# Design review: a helical minibinder against a Mesonia DUF4352 protein

The site on this DUF4352 domain-containing protein from Mesonia is a spread of β-strands rich in serine, threonine, glutamine and glycine, bordered by loops that carry several hydrophobic side chains. The chemical problem is to cover such a surface closely while giving partners to the polar groups that lose their water.

Target sequence: MKKLVYLFLGLSLVFVSCSKDDDGGDGGSAAEGQLKATVDGNSFSSMEIATTAVEQTAGGMTTILIQGSNVDGKGISITISGFDGVGTYDLGGGANIYSTAIYTEANINDPMNSKTWVAPYDETVAGKVKISEKTDAKIKGTFSFKAKDEENGTFKEISSGSFNVSF

The starting design, a 78-residue minibinder, laid two helices across this site: MSLKEILKKLNEKQLETYLKMQEKGGGDPGSRKEFIKFMKENFLYNVLLTILAKIDGIDSETLKELKKKVMKKLKKKK

Folding the sequences together gives this model.
Amino acid sequence: MKKLVYLFLGLSLVFVSCSKDDDGGDGGSAAEGQLKATVDGNSFSSMEIATTAVEQTAGGMTTILIQGSNVDGKGISITISGFDGVGTYDLGGGANIYSTAIYTEANINDPMNSKTWVAPYDETVAGKVKISEKTDAKIKGTFSFKAKDEENGTFKEISSGSFNVSF
Amino acid sequence: MSLKEILKKLNEKQLETYLKMQEKGGGDPGSRKEFIKFMKENFLYNVLLTILAKIDGIDSETLKELKKKVMKKLKKKK
């Protein structure tokens, strides 16, 4: 009985999360140069040499593109349109229709048979990207989303997403 | 030039085009459809290039030929 009480005290996350300021949150578990996630229950990890972040500001709007892929032909691409600092960026469900996440399974032997799932795919919120750190040199964050392949109506669930990537 | 440097340059060009498409579209739902098609195709190309560069141990001539083929496809997509 007393051991269960200590477990409950360790699980009072709501009480510990009272400091919800805009510089809070961990950046997830990705190592330097890594983008990783779980895709329909299977682990995905990018190769460092194929993991990039780029940004551009035009007309007062900053856009960030984060990508990672591997030799198995799997990849994740995240576009944050209208980046304005540390915080959470929804995929869908609002006036910003350009923030997008993509999961790709490329077929090197038949590129026309490659498959791509996109979020958002309707007017609802399909997922989110949380940025925990952004400097001129690097960006760190977490993500999750549900994506749709419009050509065949199938879905992919991307969870436990994390990136730690240099510009 | 390393694969990472190549991908960064392609992605910088992708962002430049994306911002022009967003500016033209003014947030119209129709412009999102074209934007998604553009983003999907460019990322697929990047993933295919990654496979070719890493799995086959691509020499400089093979990589050069692949770049030419992709540049031709990019010019034809209007």

All structures and outcomes here were computed rather than measured, with each effect judged by comparing predicted interfaces. Each trial mutated the best design up to that point, called the parent.

## 1. L44H

With L44H, in helix 2, predicted affinity fell. The leucine had rested against target A106 and S114, whereas histidine kept only S114. The distant backbone hydrogen bond between binder K4 and target I49 also disappeared. A polar ring was probably a poorer partner for the alanine methyl group, and the leucine was kept.

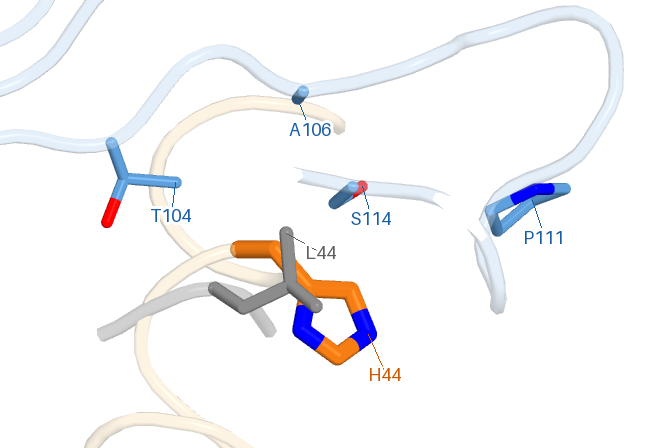
L44H beside target A106 and S114, with the old side chain in gray, the new one in orange and target residues in blue. Throughout, dashed lines are the polar contacts of just the one model drawn; the discussion ignores those that don't recur across predictions.

## 2. R32T

R32T, early in helix 2, was predicted to be tolerated, with no real change. The arginine had lain along target I97 and P120, hydrogen-bonding to their backbones and to T100. Threonine gave these up for a contact with target Y98. The arginine's bonds may have been worth little more than the bonds to water they replaced. The parent stayed as it was.

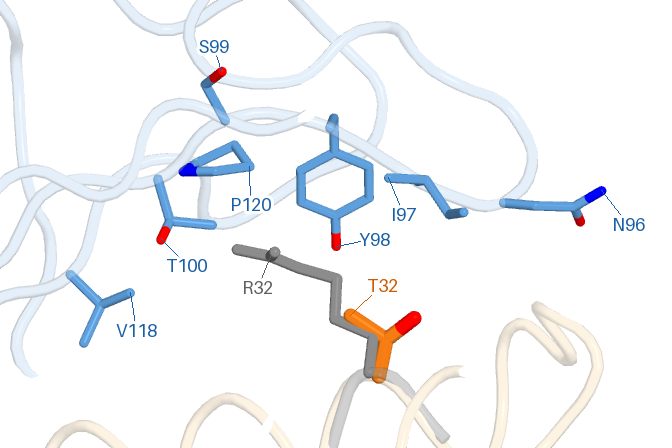
R32T with target I97, Y98, T100 and P120.

## 3. F43N

The helix 2 mutation F43N was expected to give a much weaker binder. The phenylalanine had covered target Q67, G75, I76, S77 and T104, while asparagine only grazed S77, I102 and T104. The binder shifted, and its K4 lost both the salt bridge to target E48 and its hold on I49. Because G75 has no side chain, it plausibly leaves a hollow that a flat ring fills and a small amide cannot. F43 was retained.

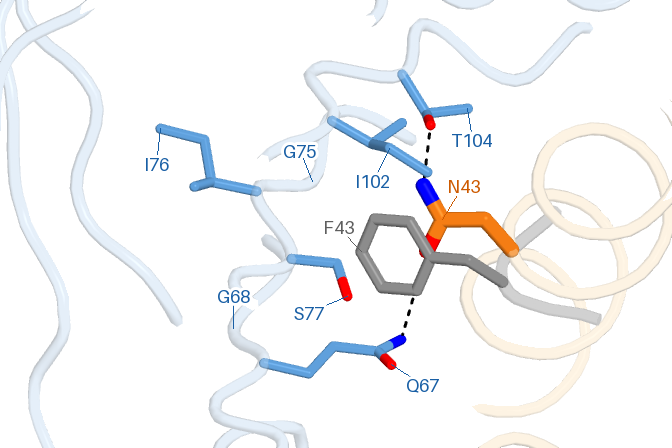
F43N with target Q67, G75, I76, S77 and T104.

## 4. L15A, L19Q, F35Y and M39V

L15A and L19Q in helix 1, combined with F35Y and M39V in helix 2, came out behind in the prediction and were dropped. Alanine gave up most of the packing that L15 had made against target V54, E55, T63 and L65. Binder Q19 gained hydrogen bonds to target T63 and the backbones of Q56 and M61, and Y35 bonded to target T79. Binder position 39 stayed in marginal contact. The new polar bonds may have failed to repay the lost nonpolar burial, though no mutation was tested alone.

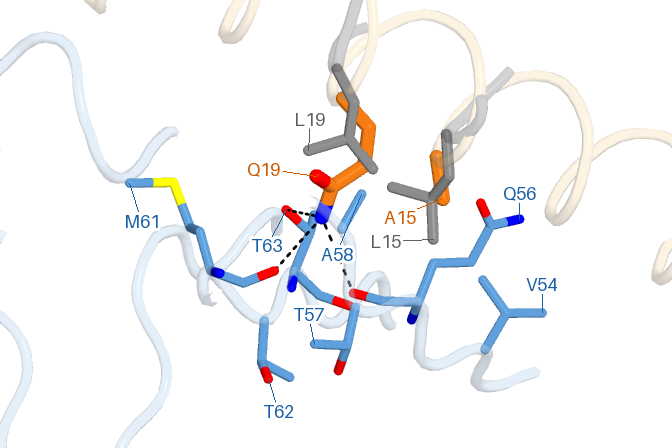
L19Q and L15A with target V54, Q56, A58, M61 and T63.

## 5. V47F

The modelled interface deteriorated sharply with V47F in helix 2. Valine had fitted among target S69, G73, T104 and A106. Phenylalanine kept G73 and A106 but left S69 and T104, reaching toward V71, D72 and I108 instead. The ring was probably too large for the valine's seat, and its new neighbours did not compensate. The parent kept V47.

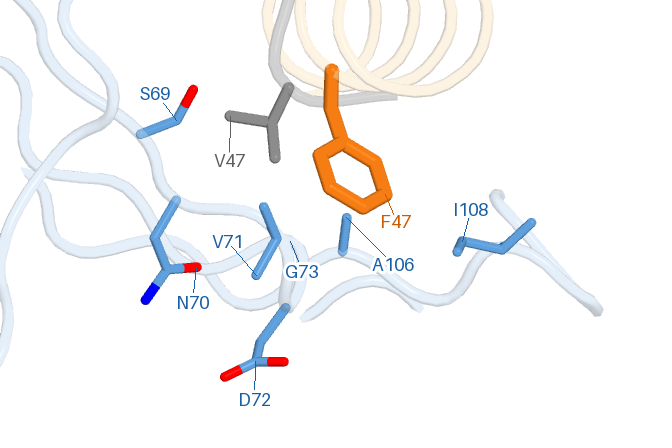
V47F with target S69, V71, D72, G73, A106 and I108.

## 6. S31E

S31E, near the start of helix 2, left predicted affinity about level and was not adopted. Glutamate preserved the serine's hydrogen bond to target Y98 and added some packing against that tyrosine, to no evident benefit.

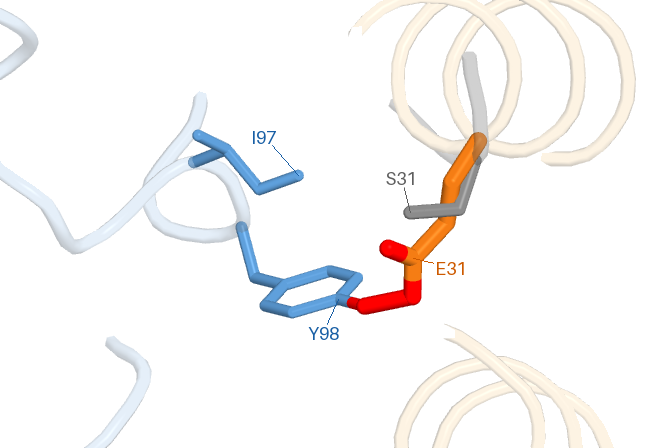
S31E next to target I97 and Y98.

## 7. R32I

R32I came out roughly even with the parent in the prediction. Like threonine, isoleucine traded the arginine's contacts with target I97, T100 and P120 for one with Y98. Charged, small polar and hydrophobic residues had now performed alike here, suggesting that the position contributed little. R32 remained.

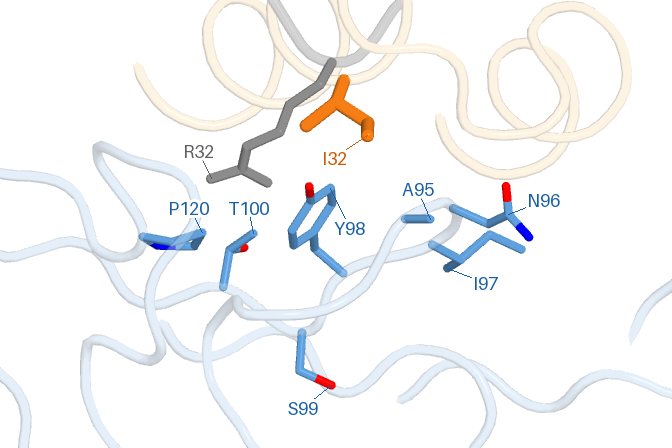
R32I with target I97, Y98, T100 and P120.

## 8. P29I

P29I, at the head of helix 2, was predicted to be neutral and was not kept. Proline had only brushed target I97, and isoleucine was similarly remote from target E123. Binder R32 lost its hydrogen bond to target T100, another sign that this bond was dispensable.

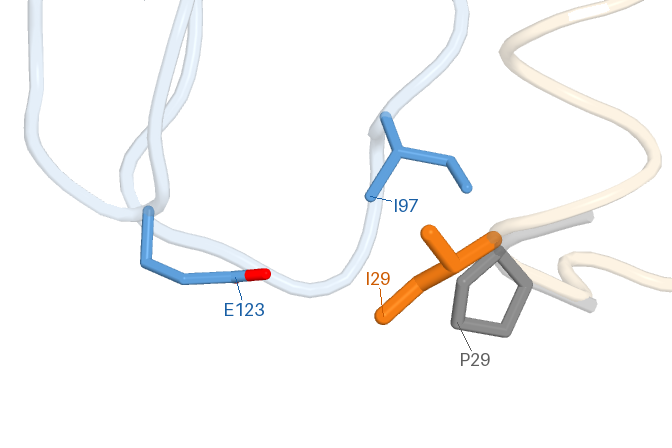
P29I with target I97 and E123.

## 9. T50K

Predicted affinity fell steeply with T50K in helix 2. Threonine had sat against target A50 and hydrogen-bonded to S69. Lysine stayed against A50 and bonded to its backbone, but lost S69. In helix 1, binder K4 and L7 came away from target I49 and A50. The long, charged side chain probably crowded a spot where both helices met the same loop, and the mutation was discarded.

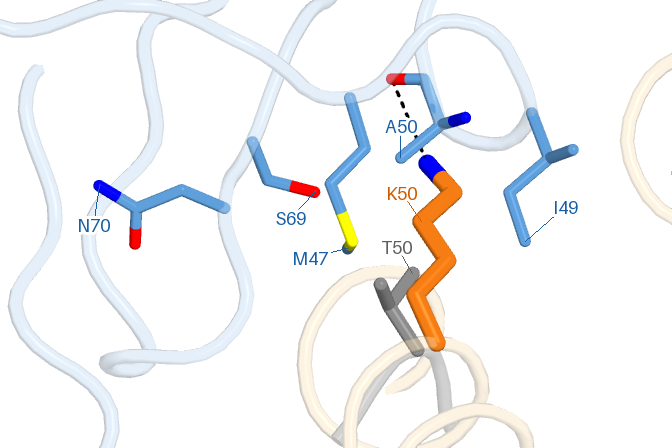
T50K with target I49, A50, S69 and N70.

## 10. N11R, Q14L, L15Q and V47T

N11R, Q14L and L15Q in helix 1, together with V47T in helix 2, were predicted to be severely damaging. Binder N11 had hydrogen-bonded to target T52 and Q67, and both it and L15 had leaned on target V54 and L65. Neither R11 nor Q15 held a steady contact. The binder moved, its L14 met target L13 outside the site, and its T47 kept only target S69 and A106. Losing helix 1's grip on the strands is a likely cause, but the effects could not be separated. None of the mutations was kept.

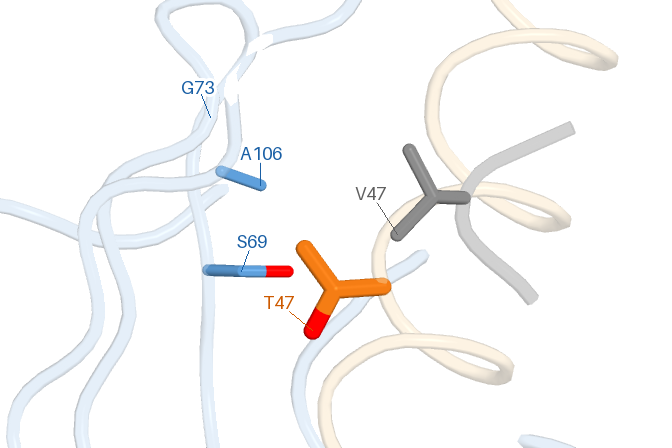
V47T with target S69, G73 and A106, the old binder laid onto the new pose.

## 11. Y18F

With Y18F, in helix 1, predicted affinity rose. Tyrosine had touched target T63 and hydrogen-bonded to S81, whereas phenylalanine had no consistent target contact. Meanwhile, binder M39 settled against target T100 and I102. Removing the hydroxyl may have let the helices seat differently, but the contacts at position 18 do not themselves explain the gain. This variant became the parent.

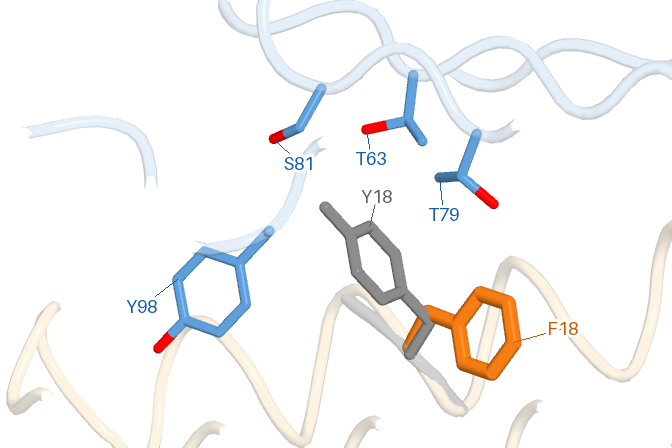
Y18F with target T63, T79, S81 and Y98.

## 12. N11S, Q22R, G27K and I51A

The combination of N11S and Q22R in helix 1, G27K in the connecting loop and I51A in helix 2 came out ahead in the prediction. Binder S11 preserved the hydrogen bonds to target T52 and Q67. R22 kept the glutamine's contacts with target S81 and Y98, adding packing against M61 and a hydrogen bond to T63. Binder K27 scarcely reached target I97, and A51 retained target I108 while losing G73.

Elsewhere, binder Q14 bonded to target Q67, and F18 now lay against target T63 and S81. Arginine's reach and multiple hydrogen-bond donors may suit this hydroxyl-rich patch, although its share of the gain was not isolated. All four mutations passed into the new parent.

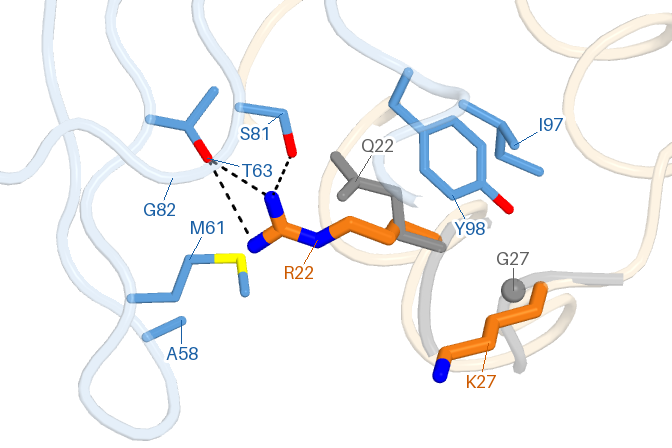
Q22R and G27K with target M61, T63, S81, I97 and Y98.

## 13. E12Q

The modelled interface held steady with E12Q in helix 1. Glutamine stayed against target V54 and added a hydrogen bond to Q56, which perhaps only replaced one to water. The parent kept E12.

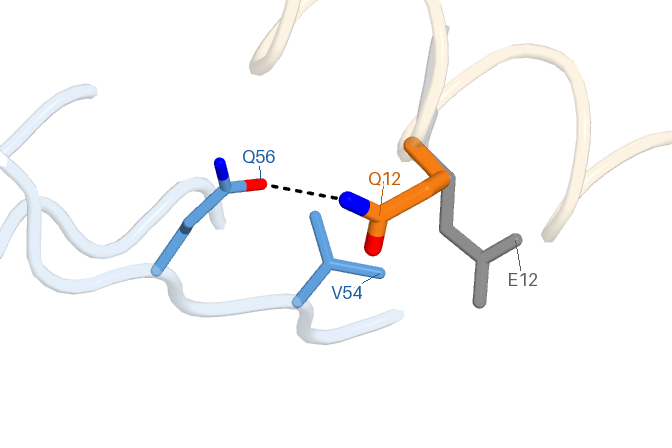
E12Q with target V54 and Q56.

## 14. S31A

S31A was expected to bind about as well as the parent. Alanine lost the hydrogen bond and most of the contact with target Y98, while binder F35 picked up Y98 and L52 met target I108. Together with S31E, this suggested that position 31 was permissive. The mutation was not carried forward.

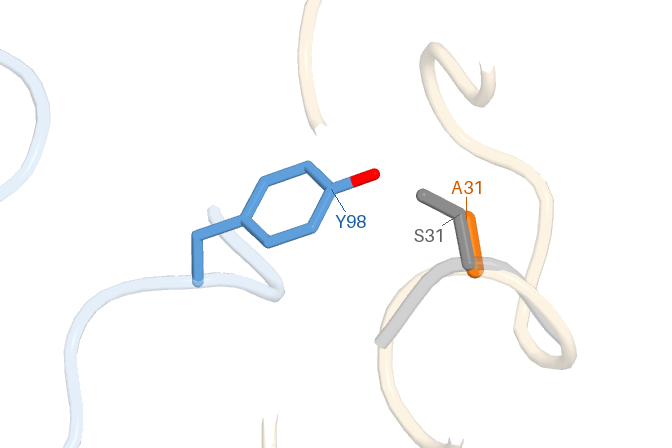
S31A beside target Y98.

## 15. D28G, S31N, F43K and A51G

D28G in the loop, with S31N, F43K and A51G in helix 2, came out far behind in the prediction. The binder could not be placed reliably, so its new contacts are unknown. Putting a charge where F43 had covered the strands around target G75 is a plausible cause, consistent with F43N. The added glycines may also have loosened the binder's fold. The parent was unchanged.

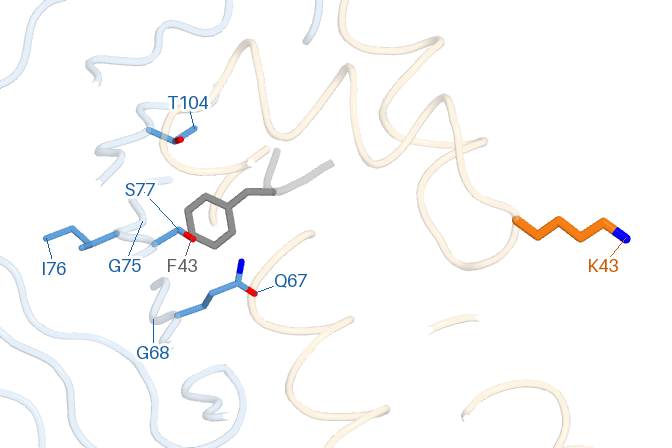
F43K with target Q67, G75, S77 and T104, the variant laid onto the earlier design's pose.

## 16. S11N, R22E, T50I and K54I

S11N and R22E in helix 1, plus T50I and K54I in helix 2, were expected to make a weaker binder and were set aside. Binder N11 kept the bonds to target T52 and Q67, and I54 touched target M47 as well as V71. Binder E22, however, lost the hydrogen bond to target T63, and I50 lost target S69 and N70, keeping only A50. Either loss could have mattered. The second echoed T50K, since neither lysine nor isoleucine offers threonine's hydroxyl.

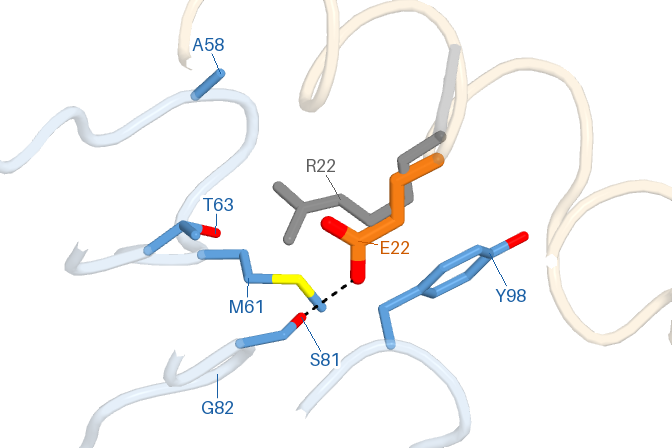
R22E with target M61, T63, S81 and Y98.

## 17. G26N, D28M, F43W and A51L

With G26N and D28M in the loop and F43W and A51L in helix 2, the modelled interface deteriorated badly, and the set was rejected. No dependable placement emerged from which to read contacts. In the parent, the G26 backbone had hydrogen-bonded to target Y98, and A51 had touched target I108. Tryptophan may have been too bulky for the phenylalanine's hollow, but a reshaped loop or the larger residue at 51 could also have contributed.

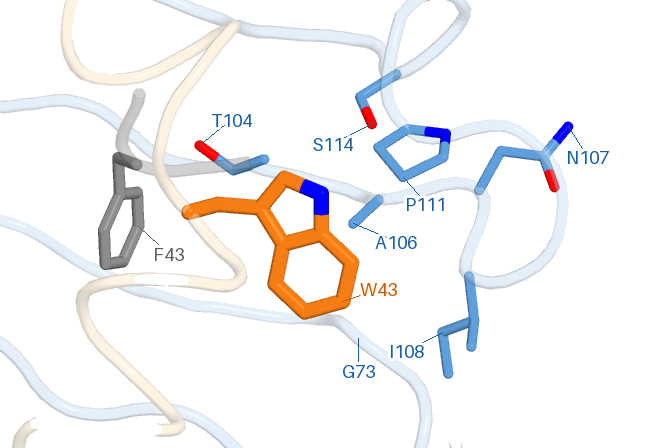
F43W with target G73, T104, A106, I108, P111 and S114.

## What this target wants from a binder

The best design came from trial 12 and carried N11S, Y18F, Q22R, G27K and I51A. Its interface was modelled with confidence, and it was expected to be a stronger binder than the start.

Final sequence: MSLKEILKKLSEKQLETFLKMREKGGKDPGSRKEFIKFMKENFLYNVLLTALAKIDGIDSETLKELKKKVMKKLKKKK

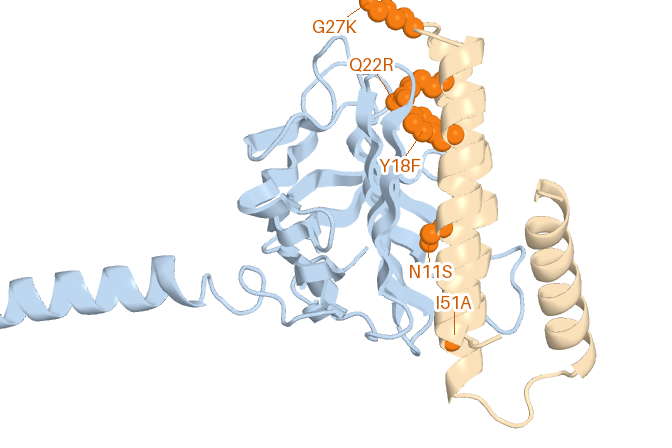
The whole final complex, with the target in pale blue, the binder in pale orange and side chains that differ from the start as orange spheres.

On helix 2, the predictions favored a close match of size and chemistry: phenylalanine at 43 over target G75 and its neighbours, leucine at 44 against A106, a compact valine at 47 by T104 and A106, and threonine at 50 bonding to S69. Single mutations supported each of these.

On helix 1, they favored phenylalanine over tyrosine at 18. Evidence from combined mutations, which is less certain, pointed to a small polar residue at 11 for target T52 and Q67, leucine at 15 against V54, and arginine at 22 reaching T63 and S81.

Binder positions 12, 29, 31 and 32 accepted the substitutions tried, and hydrogen bonds gained or lost there made little predicted difference. The predictions argued against polar replacements at 43 and 44, a bulky ring at 47, a long charged side chain at 50 and, more tentatively, giving up the leucine at 15.